Engineer: The target is a phage ABA sandwich domain-containing protein from Desulfosporosinus.

Target sequence: MKQRISTDQIQQLTAQQRDKLKEWWMPSFGDLFVFEDYCDENLFDTEDEININFFNAKIKPFSLPLLSVGQCLSLLAPYNPKLSFESNGLWHLEIQVKNDQKIYMEKDPIDVLFQAVKLVIS

Starting minibinder: PSEKLKEELKKILYSRPKTFGRIFPNHTKRLLKPLFDNPKEAREGFVKFAKDYSYFYAEEKGLQGVLTDEELEKIAEELWELFAKEYLESQ

In silico complex, binder last:
């Protein structure tokens, strides 16, 4: 079972979506990320305030987070997410965007969350 | 600024790359990868990166101007010799 958005999924994002994702992302200990033109995972492994500030100023502008399930849910929280596992063997995610209900179904929970994340960062 | 203050700041800056090498080695390598395909360019990229970090650290501690630009560049070059070269060669 996938635990985080993949590098392939990050590659699907438009420039506008990438900017919004960077804006939302507050790097913290244990986060995974990639540089925009690379596929290798990097670990954000510091709690030192100066190292965090340096990263945010000089490195984050070229970086994208590989969001965890929890990070996806946090990003989606304003849209009242309802996530369930259905009898058809699929994960079902419902979100509210303004007056519209959006529904997604995928085999893995991270994949269904990613579909919704793509919409709300557009 | 006293020579004692300069030495204390240098001591702190020399200790930071151990943590930095743990947290940022892949990031630094990947950010500067085109420069690291050539050993001379890898050195120059590291020195620039280490100098930028040292400036940032000094400002965050309210110690801007305690070390000159030339002194900070020398520190960054010494850090290359102590840590980054061995890191790059371990690949």

Analyst: Every structure and effect on binding here is computed, not measured.

Engineer: Does binding rise after Phe56Met in the binder?

Analyst: No, it is predicted to fall. Phe56, in helix 3, rests against the target's Ile50, Asn53 and Phe54. With methionine the binder has no reliable placement, suggesting that a flexible chain cannot replace the flat ring.

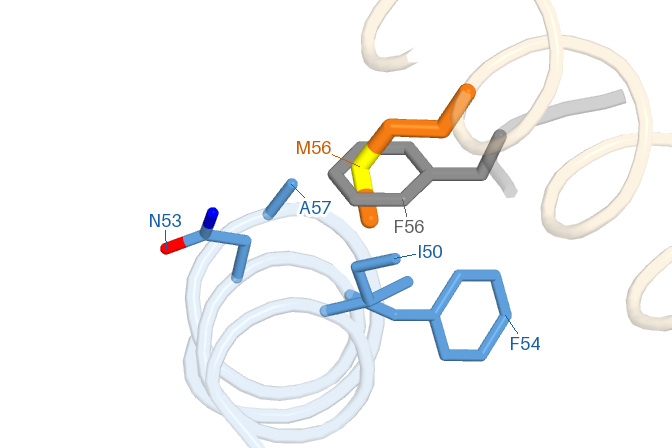
Phe56Met, old side chain gray and new orange, with target Ile50, Asn53 and Phe54 in blue. Each close-up shows one of several predicted models, with close polar atoms joined by dashes; the text counts only contacts that most of the models share.

Engineer: Which way does affinity move with Asn26Gln?

Analyst: Nowhere, as modelled. Asn26, in helix 2, only grazes target Phe35 and Asn42. The longer glutamine presses on both and hydrogen-bonds to Asn42, but the added contact brings no clear benefit, so asparagine stays.

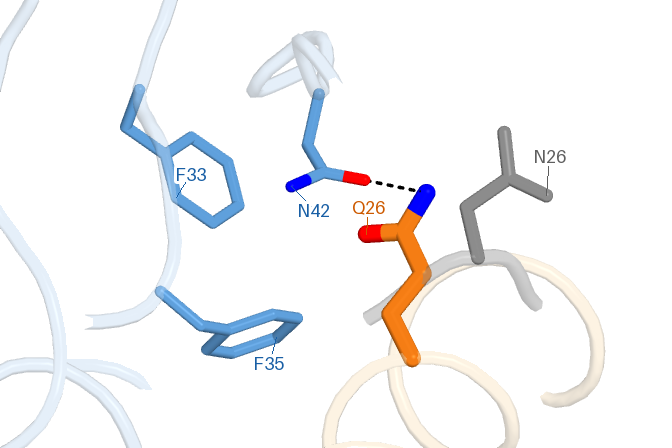
Asn26Gln beside target Phe35 and Asn42.

Engineer: Would Tyr53Asn hurt the binder's grip?

Analyst: Yes, it is expected to weaken it greatly. Tyr53, in helix 3, hydrogen-bonds to target Asn51 and lies against Phe54. Asparagine probably lacks the reach and surface to do both, and the docking becomes uncertain.

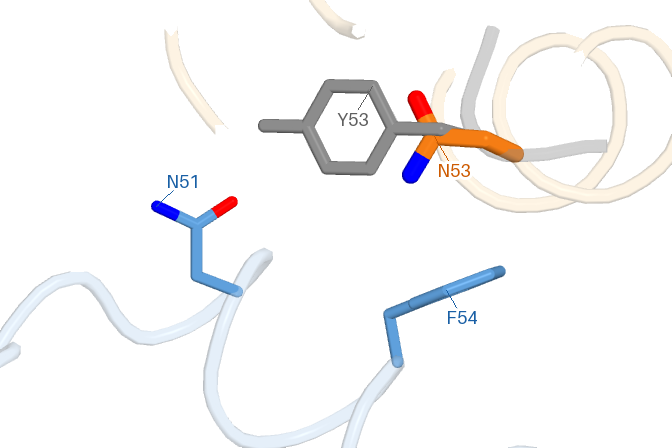
Tyr53Asn with target Asn51 and Phe54.

Engineer: Is the variant with Arg16Val and Phe56His a stronger binder?

Analyst: No, it is predicted to be far weaker, with no dependable pose. Arg16, in helix 1, forms a salt bridge with target Asp48 and a hydrogen bond with Asn51; valine can make neither. Histidine puts a more polar ring by target Ile50 and Phe54. Either could be responsible.

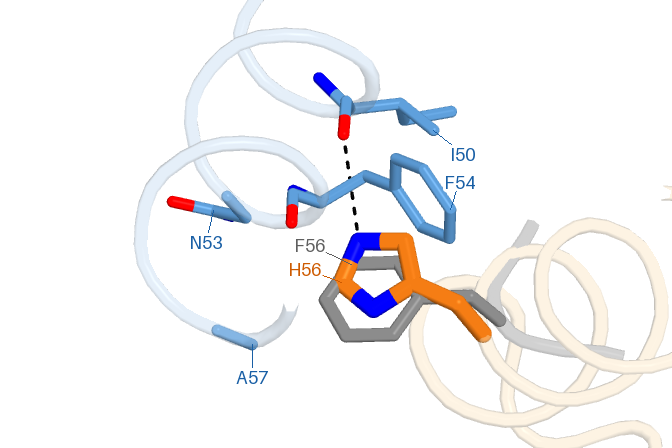
Phe56His with target Ile50, Asn53 and Phe54.

Engineer: Is Ile23Asn with Lys40Glu predicted to be the better binder?

Analyst: Yes, predicted better, and it becomes the running best. In helix 1, Ile23 leans on target Thr46, whereas asparagine just brushes Asn51. Binder position 40, in helix 3, has no lasting contact either way. The pose shifts: binder Phe24 gains target Phe54 and binder Asn26 bonds to the backbone of target Leu43, while Arg16 loses its polar links. Neither mutation can be credited alone.

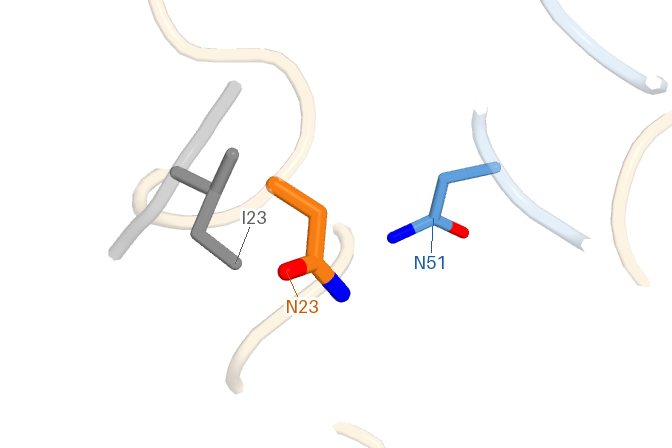
Ile23Asn near target Asn51, with the old binder laid onto the new pose.

Engineer: Does binding rise after His27Ile?

Analyst: No, computed binding falls. His27, in helix 2, sits against target Ile59 and Phe62, while isoleucine only skims Phe35. The binder shifts, and its Asn26 loses the backbone bond to Leu43. Branching close to the backbone may fit poorly here.

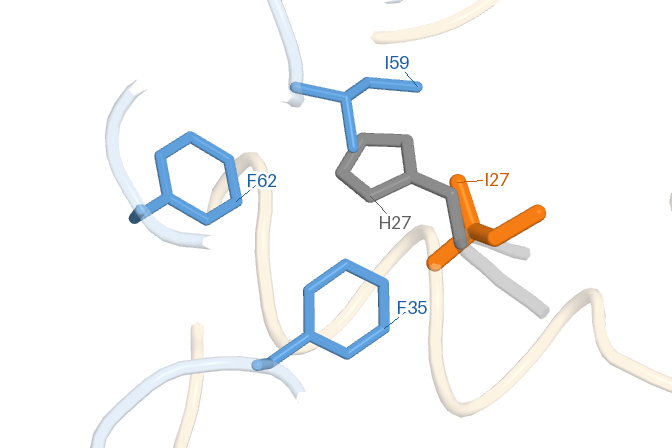
His27Ile among target Phe35, Ile59 and Phe62.

Engineer: Which way does affinity move with Pro17Thr?

Analyst: Upward, by prediction, giving a new running best. Neither residue at this helix 1 position steadily touches the target. However, neighbouring Arg16 regains target Asp48 and Asn51, and binder Phe20 meets Asn51, although Phe24 loses some packing. Removing proline may let the helix present the arginine better.

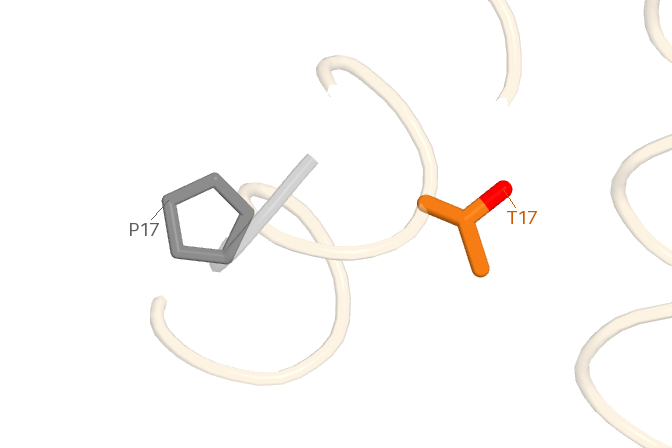
Pro17Thr, with the old binder laid onto the new pose and no target residue close enough to draw.

Engineer: Would Asn23Ile hurt the grip?

Analyst: No, it is expected to improve it, and this becomes the running best. Asparagine hardly reaches target Leu43 and Asp45, while the restored isoleucine settles on Thr46, plausibly a better nonpolar fit. So the earlier paired gain may owe little to Asn23, though the background has since changed.

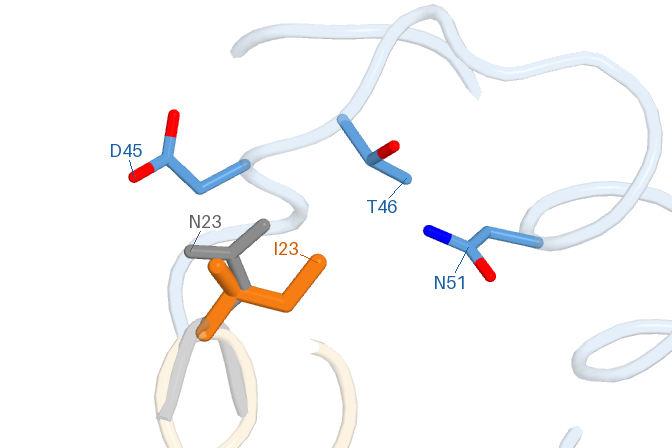
Asn23Ile with target Asp45, Thr46 and Asn51.

Engineer: Is His27Trp with Lys33Glu a stronger binder?

Analyst: No, it is modelled to bind about as well, and is not kept. Tryptophan covers target Phe35 and Ile59, as histidine now does, so its bulk seems to add little. Binder position 33, in helix 2, only grazes target Tyr38 with either charge.

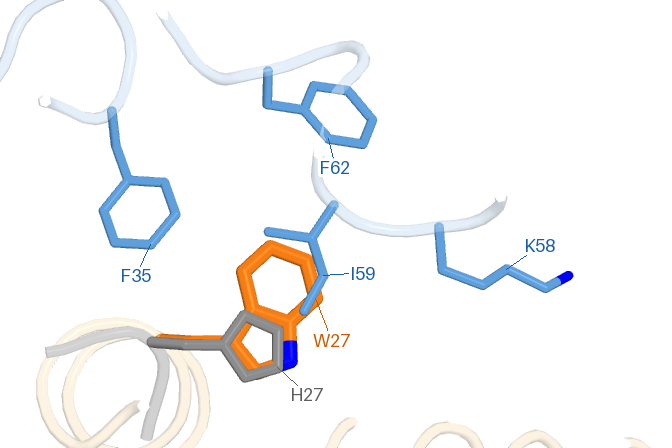
His27Trp with target Phe35, Ile59 and Phe62.

Engineer: Is Lys33Glu with Phe36Lys predicted to be better?

Analyst: No, predicted comparable, so the running best stands. Both helix 2 positions lie outside the main interface: 33 still just brushes target Tyr38, and 36 makes no lasting contact. That probably explains their tolerance.

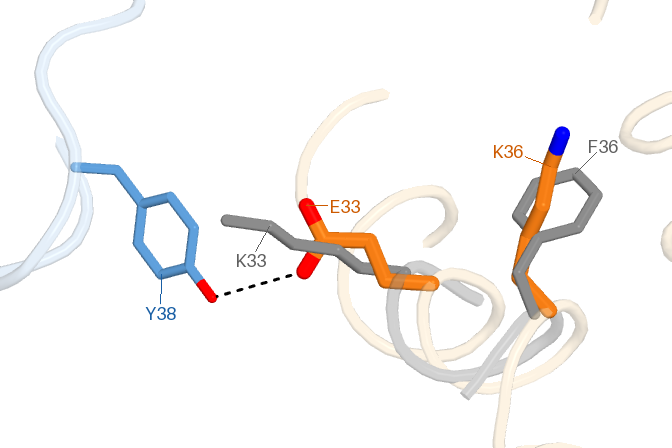
Lys33Glu and Phe36Lys with target Tyr38.

Engineer: Does binding rise after Phe24Tyr with Phe56Tyr?

Analyst: No, it falls sharply in the prediction. Phe24, in a binder loop, nestles among target Phe33, Phe44, Thr46 and Phe55; tyrosine keeps only Phe33. Binder Tyr56 holds Asn53 and Phe54 but loses Ile50. Hydroxyls may be hard to accommodate in these snug, largely nonpolar sites, though the two effects cannot be separated.

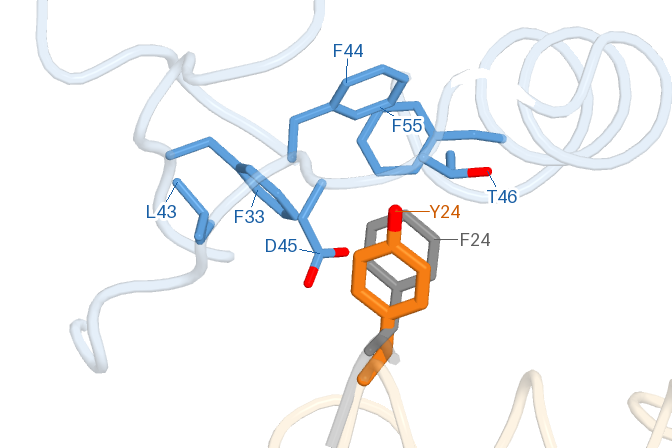
Phe24Tyr with target Phe33, Phe44, Thr46 and Phe55.

Engineer: Which way does affinity move with Asn26Asp and Lys33Met?

Analyst: Downward, as computed. Aspartate keeps the hydrogen bond to target Asn42, but loses the one to Glu41's backbone and brings negative charge near target Asp40. Methionine, like lysine, hardly touches Tyr38. The aspartate is the likelier cause, though it is not tested alone.

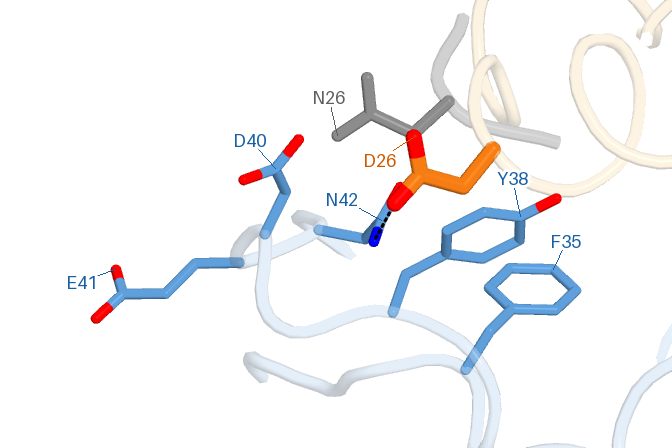
Asn26Asp with target Asp40, Glu41 and Asn42.

Engineer: Would Arg16Phe with Phe20Thr hurt the grip?

Analyst: Yes, predicted binding weakens severely, and no trustworthy pose emerges. Phenylalanine cannot pair with target Asp48, and threonine is probably too small to replace Phe20, which spans target Asn51, Phe54 and Ile59 from helix 1.

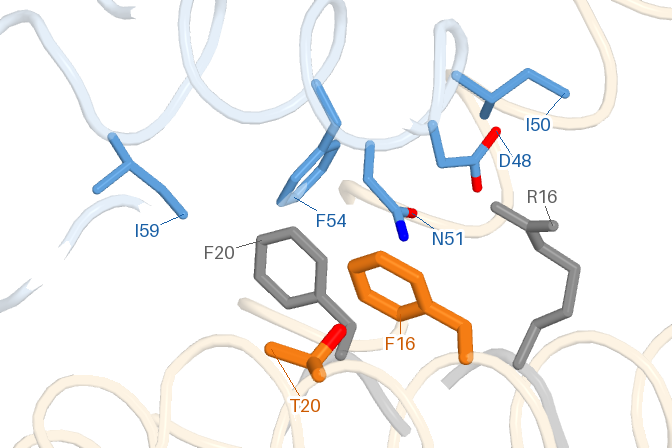
Arg16Phe and Phe20Thr with target Asp48, Asn51, Phe54 and Ile59.

Engineer: Is Arg16Gln with Phe24Ser a stronger binder?

Analyst: No, it is expected to be far weaker, and its placement is unresolved. Glutamine can hydrogen-bond but has no charge for target Asp48. Serine would leave the aromatic pocket around binder position 24 largely empty. Both losses may contribute.

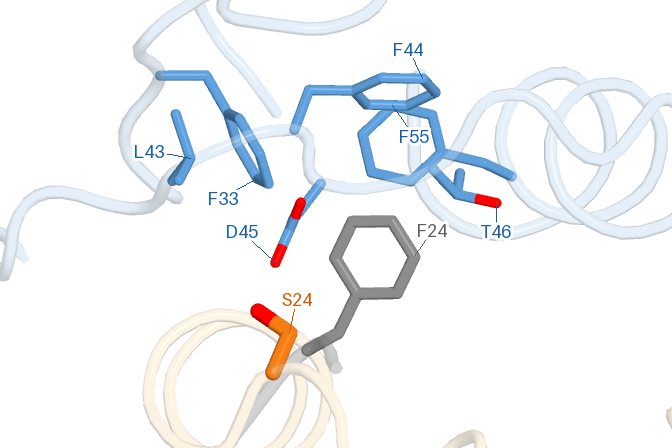
Phe24Ser with target Phe33, Phe44 and Phe55, the variant laid onto the earlier design's pose.

Engineer: Is Arg16Ala with Phe56Leu predicted to be better?

Analyst: No, predicted far worse, again without a clear binding mode. Alanine gives up the salt bridge, and leucine is hydrophobic but offers no ring to target Phe54. Arg16 is never changed alone, so its own share remains uncertain.

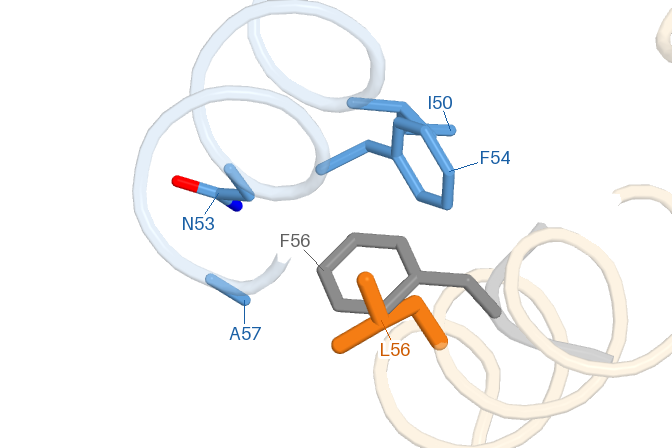
Phe56Leu with target Ile50, Asn53 and Phe54.

Engineer: Does binding rise after His27Leu?

Analyst: No, modelled binding stays flat, and histidine remains. Leucine keeps the contacts with target Phe35 and Ile59, so a ring seems optional. It branches farther out than isoleucine, which may explain their different outcomes, although isoleucine is tried on an earlier design.

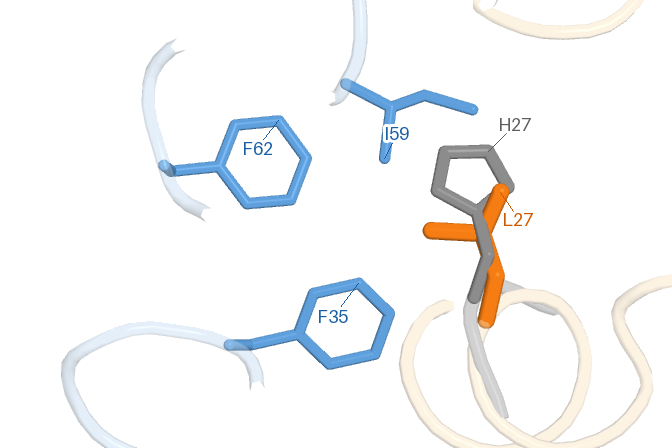
His27Leu with target Phe35, Ile59 and Phe62.

Engineer: Which way does affinity move with Asp52Pro?

Analyst: Steeply downward, by prediction, with no credible docking. Asp52 touches target Phe54 from within helix 3. Proline lacks a backbone hydrogen-bond donor and probably distorts the helix that also carries binder Tyr53 and Phe56.

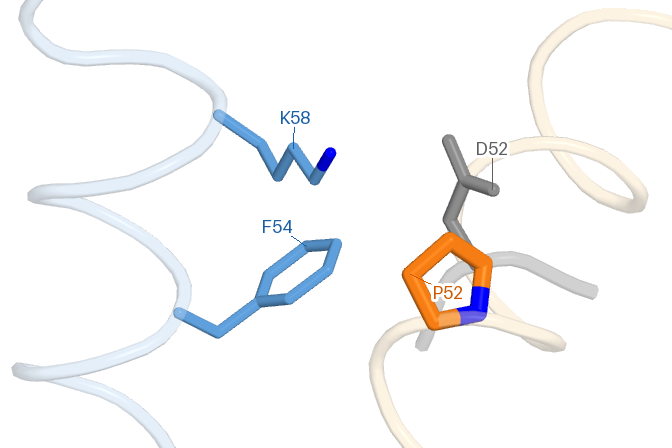
Asp52Pro with target Phe54 and Lys58.

Engineer: Which design is best overall?

Analyst: The one carrying Pro17Thr and Lys40Glu, with Ile23 restored. It is predicted to bind far better than the start, with a confidently modelled interface, although neither mutated residue steadily contacts the target.

Final sequence: PSEKLKEELKKILYSRTKTFGRIFPNHTKRLLKPLFDNPEEAREGFVKFAKDYSYFYAEEKGLQGVLTDEELEKIAEELWELFAKEYLESQ

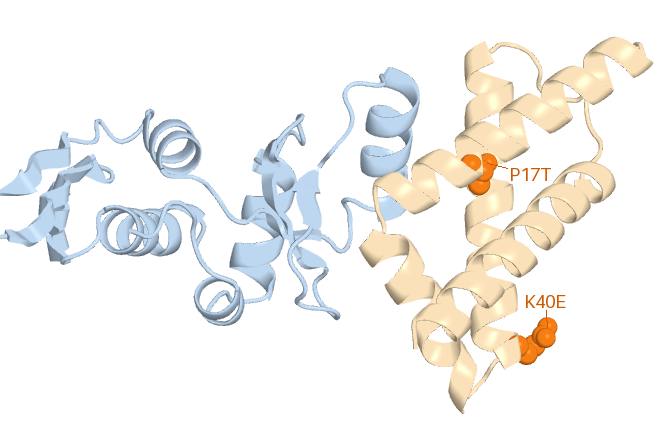
The final complex, target pale blue and binder pale orange, with side chains that differ from the start as orange spheres.

Engineer: What does this target want from a binder?

Analyst: The predictions favor aromatic cover for its hydrophobic surface: binder Phe20, Tyr53 and Phe56 around target Phe54, and binder Phe24 among target Phe33, Phe44 and Phe55. They favor Ile23 on target Thr46, Arg16 paired with target Asp48 and Asn51, and a neutral amide at binder position 26 beside target Asn42. Binder position 27 accepts histidine, leucine or tryptophan, while 33 and 36 look permissive.

They disfavor shrinking the aromatic anchors, proline at 17 or 52, and isoleucine at 27. On the evidence of paired mutations, they also argue against losing Arg16, adding hydroxyls at 24 and 56, and placing negative charge near the target's Asp40.